# Fitting a nanobody to Sm D2

How does a binder cover a greasy surface without stranding the polar groups scattered across it? This site on small nuclear ribonucleoprotein Sm D2, from Parabasalia, poses that problem. Its strands mix leucine, isoleucine and tyrosine with lysine, arginine and glutamine, and proline-rich loops flank them.

Target sequence: MTEDPQPEDSMEPSEMTNLQTGPMAPIVKAVYDKEPLLIALRSNRKLYGYIKAVDRHWNMILEHVIEITPTPAKPGQPAAAPIQRRINRLFLRGDNVICIYPNPKPIENSA

Starting nanobody: EVQLQESGGGLVQAGGSLRLSCAASGSISRIAVMGWYRQAPGKQREVVAVIDPFGDTYYVDSVKGRFTISRDNAKNTVYLQMNSLKPEDTAVYYCNVLLAGFSGSNEWGKGTLVTVSS

In silico complex, binder last:
């Protein structure tokens, strides 16, 4: 049984290079390019904001975030508009993340 | 700085249709949420429809099934397709965008008048 000890709060240069060539590559590029990202959370919240730092476990420091919280309908009441909240800085544990979208392509929502 | 240009308002008979457009100029990569609000004479401004960066939408109950919000991120433009218009829809319609980022802000258009005659 072997386990590699790993730095808990930092990435080695070789780890960053590996992330740049793997499935995290678009995320790493957005961090370097300072582009905002869309993040879906397990808590049914959505974040739109900037990743300042990320590790290989998806733990993140986010800045200048818009948090969007759906307001589900209650019995006898219609659904309300989603709650929108500005958060200047947020530490996000990776295990709360469902998915991350790099700056999304144009979307037309025609019915 | 973001500037909002609204268009598409006007006078229409009940049962008719209008398509509102609102183009935002400035920092495109920072627009998080786009929406349409309206204010009828003597009433408070109310939300009509909202669309988030995931493309998820919200509509006030009085317009569900009749209005459709959409956004074109390449053009930084939000649309409101209004079908089956009723006199109760008469109002000034305002475009709203919520910007993320260090200098982020909540920006409003100047409004476009929609009048629905019976």
């Amino acid at each position: 049984m072997t386990e590699d000890p790993q730095p808990e709060d930092s990435m080695e240069p070789s780890e960053m290079t590996n992330l740049q060539t793997g499935p995290m590559a678009p995320i790493v590029k957005a961090v370097y390019d300072k582009e905002p990202l869309l993040i879906a959370l397990r808590s049914n919240r959505k974040l739109y904001g900037y990743i300042k730092a990320v590790d290989r476990h998806w733990n993140m420091i986010l800045e200048h975030v818009i948090e969007i919280t759906p307001t589900p309908a209650k019995p006898g009441q219609p659904a309300a508009a989603p709650i929108q909240r500005r958060i200047n800085r947020l530490f996000l544990r990776g295990d709360n993340v469902i998915c991350i979208y790099p700056n999304p392509k144009p979307i037309e929502n025609s019915a | 700085e973001v500037q909002l240009q609204e268009s598409g308002g006007g006078l229409v008979q009940a049962g008719g249709s209008l398509r509102l457009s609102c183009a935002a100029s400035g920092s495109i990569s920072r627009i998080a949420v786009m929406g349409w609000y309206r204010q009828a004479p003597g009433k408070q401004r109310e939300v009509v429809a909202v669309i988030d960066p995931f493309g998820d939408t919200y509509y006030v109950d009085s317009v569900k099934g009749r209005f459709t919000i959409s956004r074109d991120n390449a053009k930084n433009t939000v649309y409101l397709q209004m079908n089956s218009l009723k006199p109760e829809d008469t109002a000034v319609y305002y475009c709203n965008v919520l910007l993320a980022g260090f200098s982020g802000s909540n920006e409003w258009g100047k409004g476009t008048l929609v009048t629905v005659s019976s």

All structures and binding effects here come from computation, not measurement. Numbering runs sequentially along each chain rather than following an antibody scheme, and residues belong to the nanobody unless marked as the target's. Each round makes replacements in the parent, the best design so far, which changes only when a variant outperforms it.

## Round 1

What is the net effect of D56Y on binding?

Result: a large predicted loss. In CDR2, D56 forms a salt bridge with target K46. Tyrosine removes the negative charge, and the variant has no reliable pose, which suggests that the pairing matters.

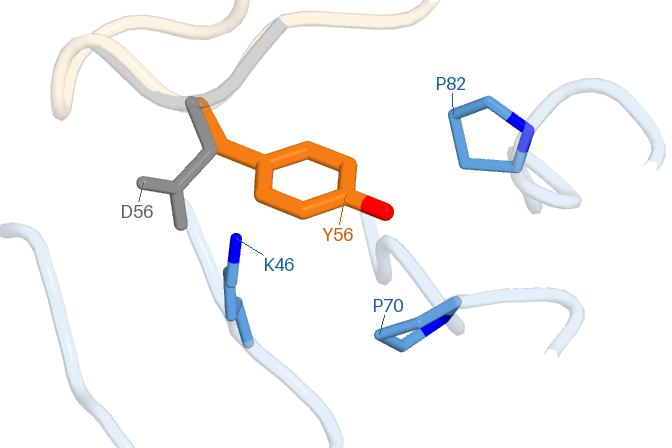
D56Y overlaid on the parent's pose near target K46, P70 and P82, with the old side chain gray, the new one orange and target residues blue. The close-ups each come from a single predicted structure, whose polar contacts are dashed; some don't hold up in repeat predictions, and the text doesn't count them.

## Round 2

F54L/G101P: keep or toss?

Result: toss; predicted binding worsens sharply. F54 in CDR2 lies against target L38, I39, A40, K46 and Y101, while G101 in CDR3 only grazes the target. No dependable pose emerges. Losing the broad ring or stiffening CDR3 could each be responsible.

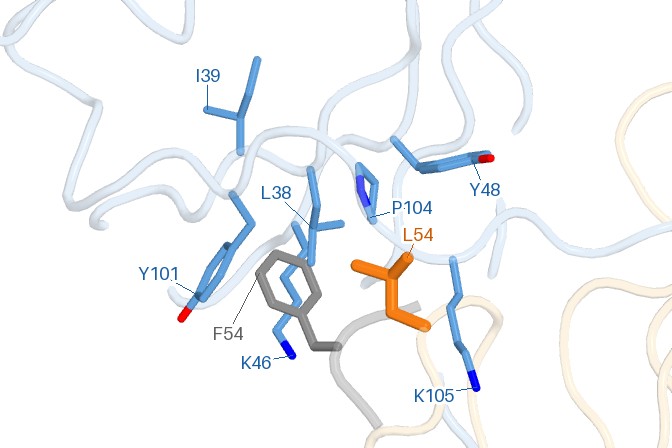
F54L near target L38, I39, K46 and Y101.

## Round 3

Is binding impaired by S29R/D52E?

Result: no, it is predicted to be preserved, and the parent stays. Position 29 in CDR1, previously without a steady partner, gains a salt bridge to target E35. In CDR2, E52 keeps the aspartate's bridge to target K46 and reaches target I68. However, A32 and P53 lose hydrophobic contacts, perhaps cancelling those gains.

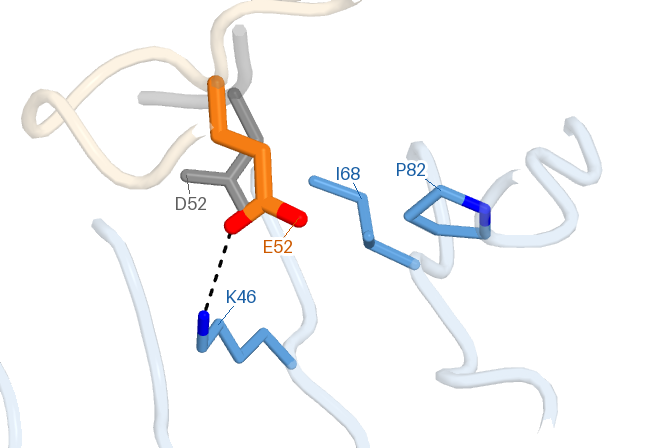
D52E with target K46, I68 and P82.

## Round 4

Could D56S/F102Y boost predicted affinity?

Result: no, it is predicted to reduce affinity greatly. The parent sets D56 against target K46 and, in CDR3, F102 against target H64. The variant cannot be placed with confidence. Losing the acid is the natural suspect after round 1, although the added hydroxyl at 102 may contribute.

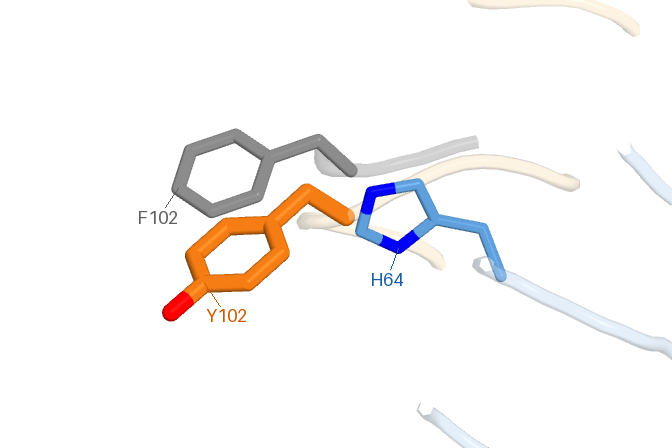
F102Y beside target H64.

## Round 5

What happens to binding when the parent takes G104A?

Result: a large computed loss. G104 in CDR3 merely brushes target R86, yet adding a methyl group leaves no trustworthy pose. The contacts do not explain this.

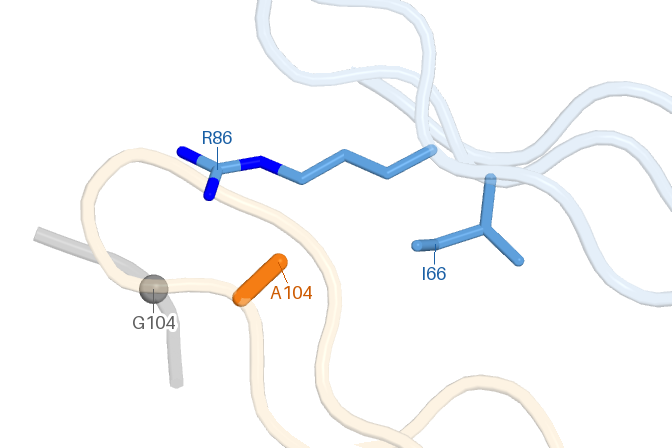
G104A near target I66 and R86.

## Round 6

Should we keep or toss V50L?

Result: keep; predicted binding improves, and this becomes the parent. V50 in CDR2 hardly reaches target P82 and Q84, whereas the longer leucine rests on P82, plausibly filling a gap. G101 also gains a backbone hydrogen bond with target H64, though P53 loses contact with target I68.

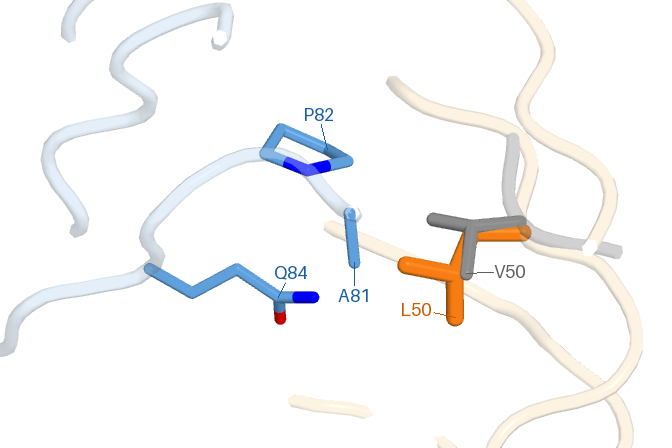
V50L with target A81, P82 and Q84.

## Round 7

Does A100R impair binding?

Result: yes, severely, in the prediction. A100 in CDR3 sits against target Y48, and with arginine the pose becomes uncertain. A long, charged chain probably fits poorly where a methyl group meets an aromatic ring.

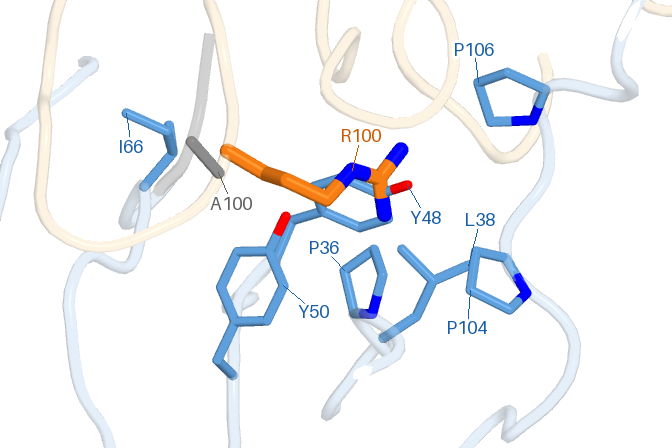
A100R overlaid on the parent's pose near target L38, Y48, Y50 and I66.

## Round 8

Could A32L strengthen binding?

Result: no, it is expected to weaken it greatly. A32 in CDR1 nestles against target Y48 and I66. Leucine suits their hydrophobic chemistry, but no convincing pose results, so space may be the limit.

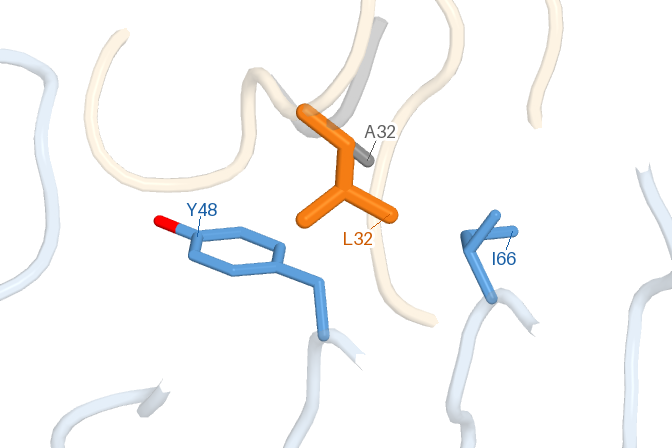
A32L overlaid on the parent's pose beside target Y48 and I66.

## Round 9

What is the net effect of I31V/D52W?

Result: a large predicted loss, with no settled pose. I31 in CDR1 only skims target Y48, while D52 pairs with target K46. Exchanging that acid for a bulky neutral ring seems the likelier cause, but neither replacement is tested alone.

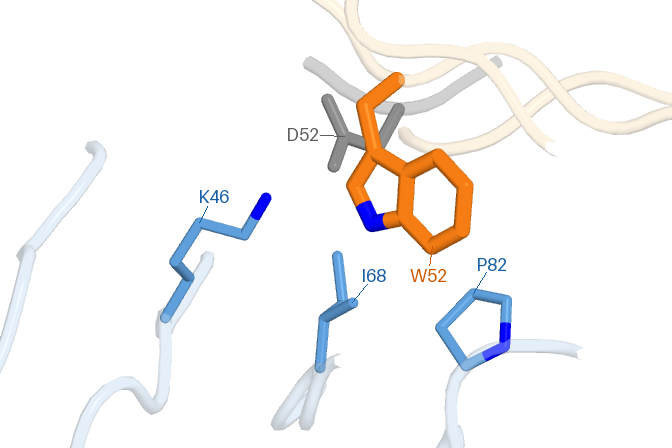
D52W overlaid on the parent's pose near target K46, I68 and P82.

## Round 10

I28G/A32F: keep or toss?

Result: toss; modelled binding is far worse. In CDR1, G28 trades isoleucine's contacts with target I107 and E108 for a backbone hydrogen bond to I107. F32 adds target L38 and I68 to alanine's partners, and neighboring residues gain contacts too.

But the pose shifts, separating V33 from target Q84, P53 from target Y48 and L99 from target R86. As in round 8, bulk at 32 may prevent proper seating, though I28G could share the blame.

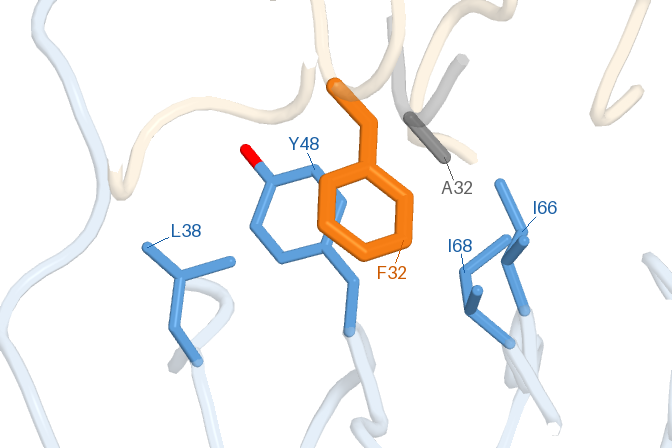
A32F among target L38, Y48, I66 and I68.

## Round 11

Is binding impaired by V33S/F102P?

Result: not at all; it is predicted to be enhanced, and both replacements enter the parent. V33 in CDR1 leans on target I68 and Q84, whereas serine hydrogen-bonds to Q84. P102 maintains phenylalanine's contact with target H64, and F54 gains one with target A40. Satisfying the glutamine's amide and stiffening CDR3 could both help, but their shares are unknown.

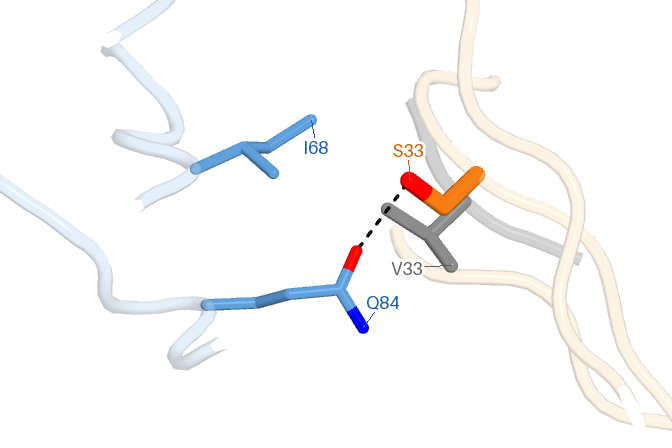
V33S with target I68 and Q84.

## Round 12

Could G104Y boost predicted affinity?

Result: no, modelled affinity stays about level, so the parent is retained. Where glycine grazes target R86, tyrosine spreads over target H64, V65, I66 and R86 and hydrogen-bonds to the backbone of target V65 and I87. F54 loses target A40. Extra contacts need not bring a gain, and size alone cannot explain round 5.

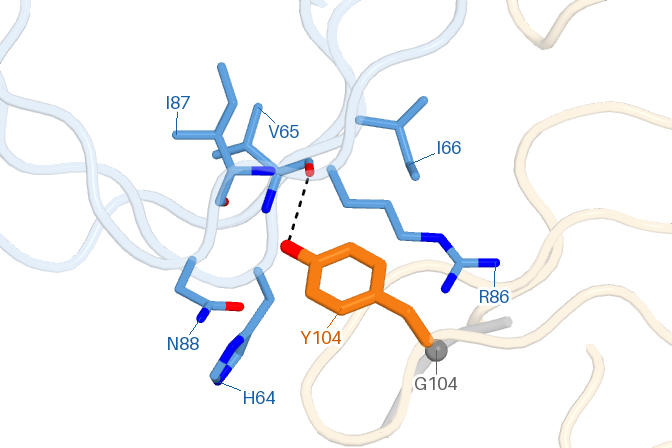
G104Y among target H64, V65, I66, R86 and I87.

## Round 13

What does L98Y do to binding overall?

Result: no net effect is predicted, and L98 stays. Both side chains at this CDR3 position touch target I66 and Q84, so the ring finds no new partner. Elsewhere, S29 gains target P36 while D52 loses target I68.

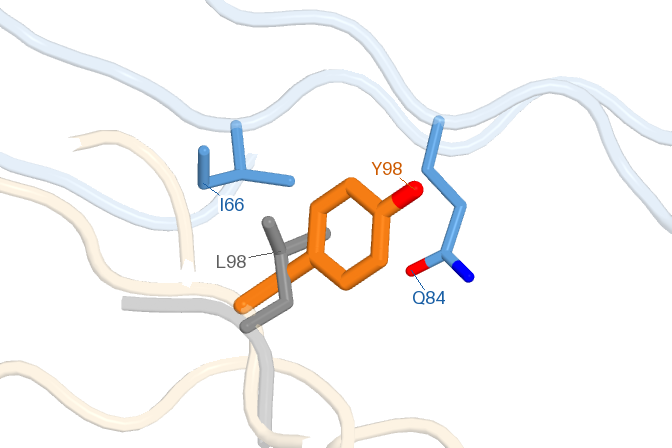
L98Y against target I66 and Q84.

## Round 14

Is I31F/F54Y one to keep or toss?

Result: toss; computed binding worsens. F31, like isoleucine, scarcely meets target Y48. Y54 retains target L38 and Y101 but loses A40 and K46, and a new hydrogen bond from Y58 to the backbone of target A81 does not compensate. The hydroxyl at 54 may suit this largely nonpolar patch poorly, although I31F could also contribute.

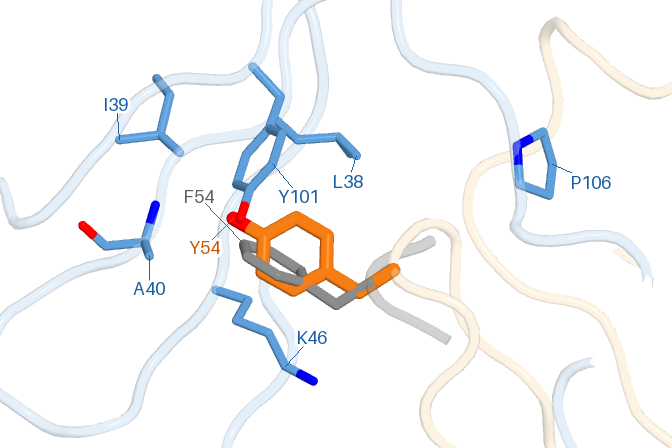
F54Y near target L38, A40, K46 and Y101.

## Round 15

Does D56F/G104M impair binding?

Result: yes, heavily, according to the prediction. The variant gives up D56's bridge to target K46, adds a side chain near target R86, and has no credible pose. Both positions have proved sensitive alone, so either replacement could be the cause.

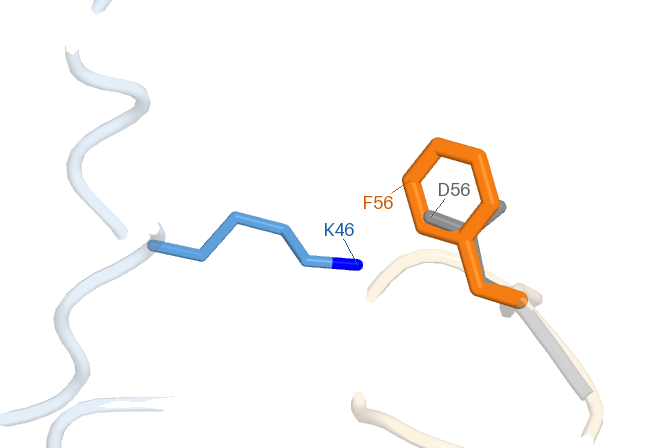
D56F overlaid on the parent's pose beside target K46.

## Round 16

Could Y58K tighten binding?

Result: no, it is expected to weaken it drastically. Y58 in CDR2 lies along the target loop from A79 to P82 and hydrogen-bonds to the backbone of A79. With lysine the placement is unreliable, perhaps because these alanines and proline favor a flat ring.

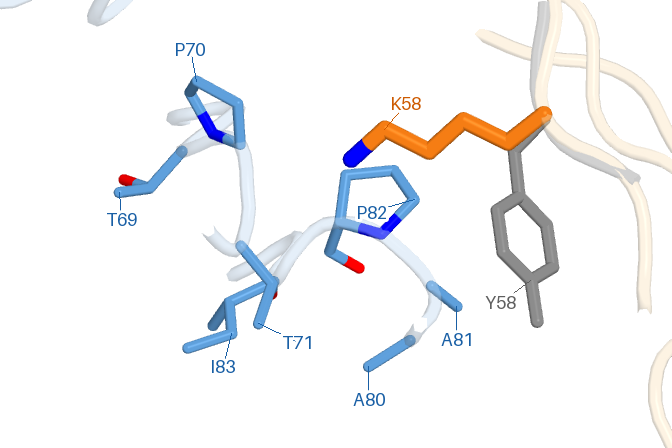
Y58K overlaid on the parent's pose near target A80, A81 and P82.

## Round 17

What is the net effect of S105G?

Result: a predicted gain, making this the parent. Serine and glycine at this CDR3 position both make only glancing contact with target R86. The changes lie elsewhere: S29 meets target P36, framework I69 makes a backbone hydrogen bond to target N109, and framework R71 meets target P106, while D52 loses target I68. Added flexibility may let the nanobody settle differently, but local contacts offer no explanation.

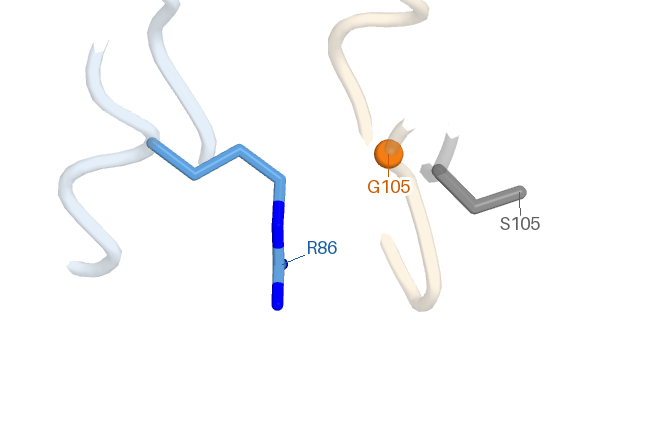
S105G near target R86.

## Round 18

I31G/Y58L: keep or toss?

Result: toss; predicted binding falls steeply, and no clear pose remains. I31 has little contact with target Y48, whereas Y58 covers target A79 to P82. Losing the ring again is a plausible cause, though glycine might also loosen CDR1.

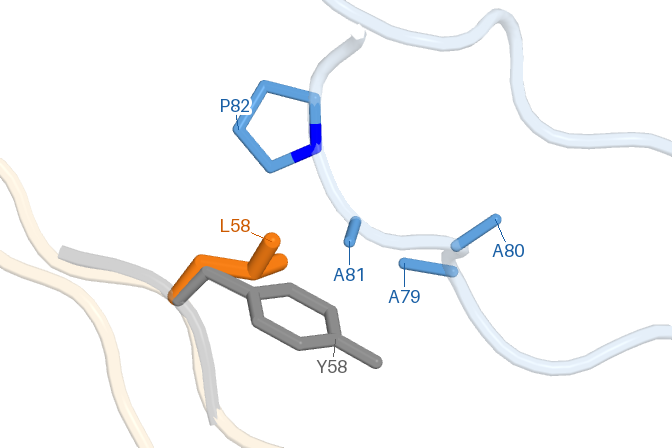
Y58L overlaid on the parent's pose along target A79 to P82.

## Round 19

Is binding impaired by D52Y/P53A?

Result: yes, it is predicted to be impaired. Y52 touches target I68 and P82 instead of bridging to K46. In CDR2, A53 keeps target Y48 but loses proline's contacts with target L38, I68 and I107. F54 gains target I68, yet L50 leaves target P82 and D56 loses its salt bridge too. Together, the replacements appear to unsettle the whole loop.

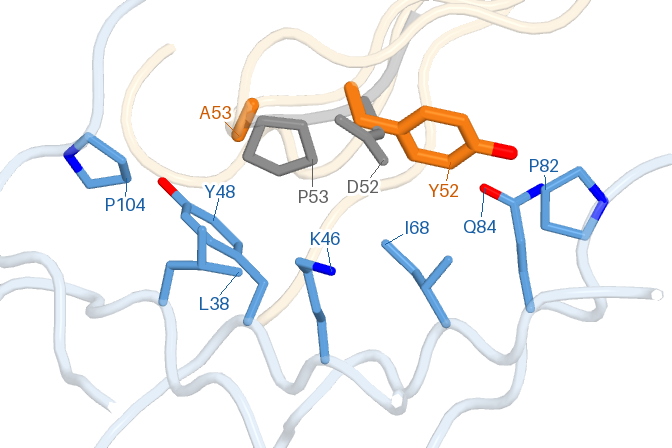
D52Y/P53A near target L38, K46, Y48, I68 and P82.

## What this target wants

The best design, from round 17, carries V33S/V50L/F102P/S105G. It is predicted to bind far better than the start, with a confidently modelled interface.

Final nanobody: EVQLQESGGGLVQAGGSLRLSCAASGSISRIASMGWYRQAPGKQREVVALIDPFGDTYYVDSVKGRFTISRDNAKNTVYLQMNSLKPEDTAVYYCNVLLAGPSGGNEWGKGTLVTVSS

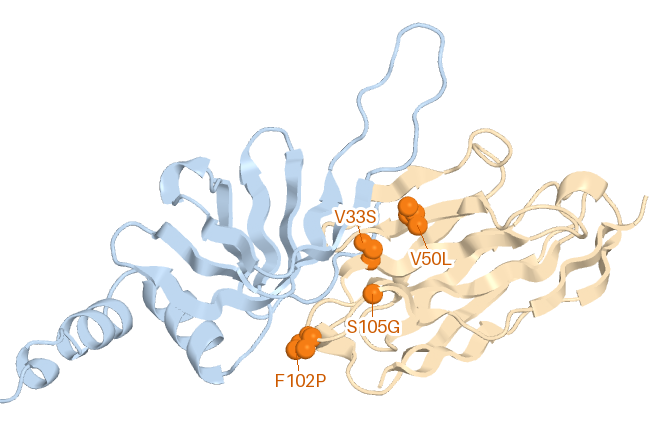
The final complex, with the target pale blue, the nanobody pale orange and side chains that differ from the start as orange spheres.

The predictions favor an interface built around CDR2. Acids at 52 and 56 pair with target K46, with glutamate apparently tolerable at 52. P53 and F54 cover the hydrophobic patch around target L38, while leucine at 50 and tyrosine at 58 hold the loop around target P82.

Against target Y48, they favor small side chains at 32 and 100. Leucine or tyrosine serves at 98. Serine at 33, which hydrogen-bonds to target Q84, and proline at 102 are favored as a pair, and glycine is preferred at 105.

They disfavor removing either acid, replacing the rings at 54 and 58, crowding 32, or placing arginine at 100 or alanine at 104, though some of this evidence comes from paired replacements. Added contacts are not enough in these models, especially when they displace existing ones.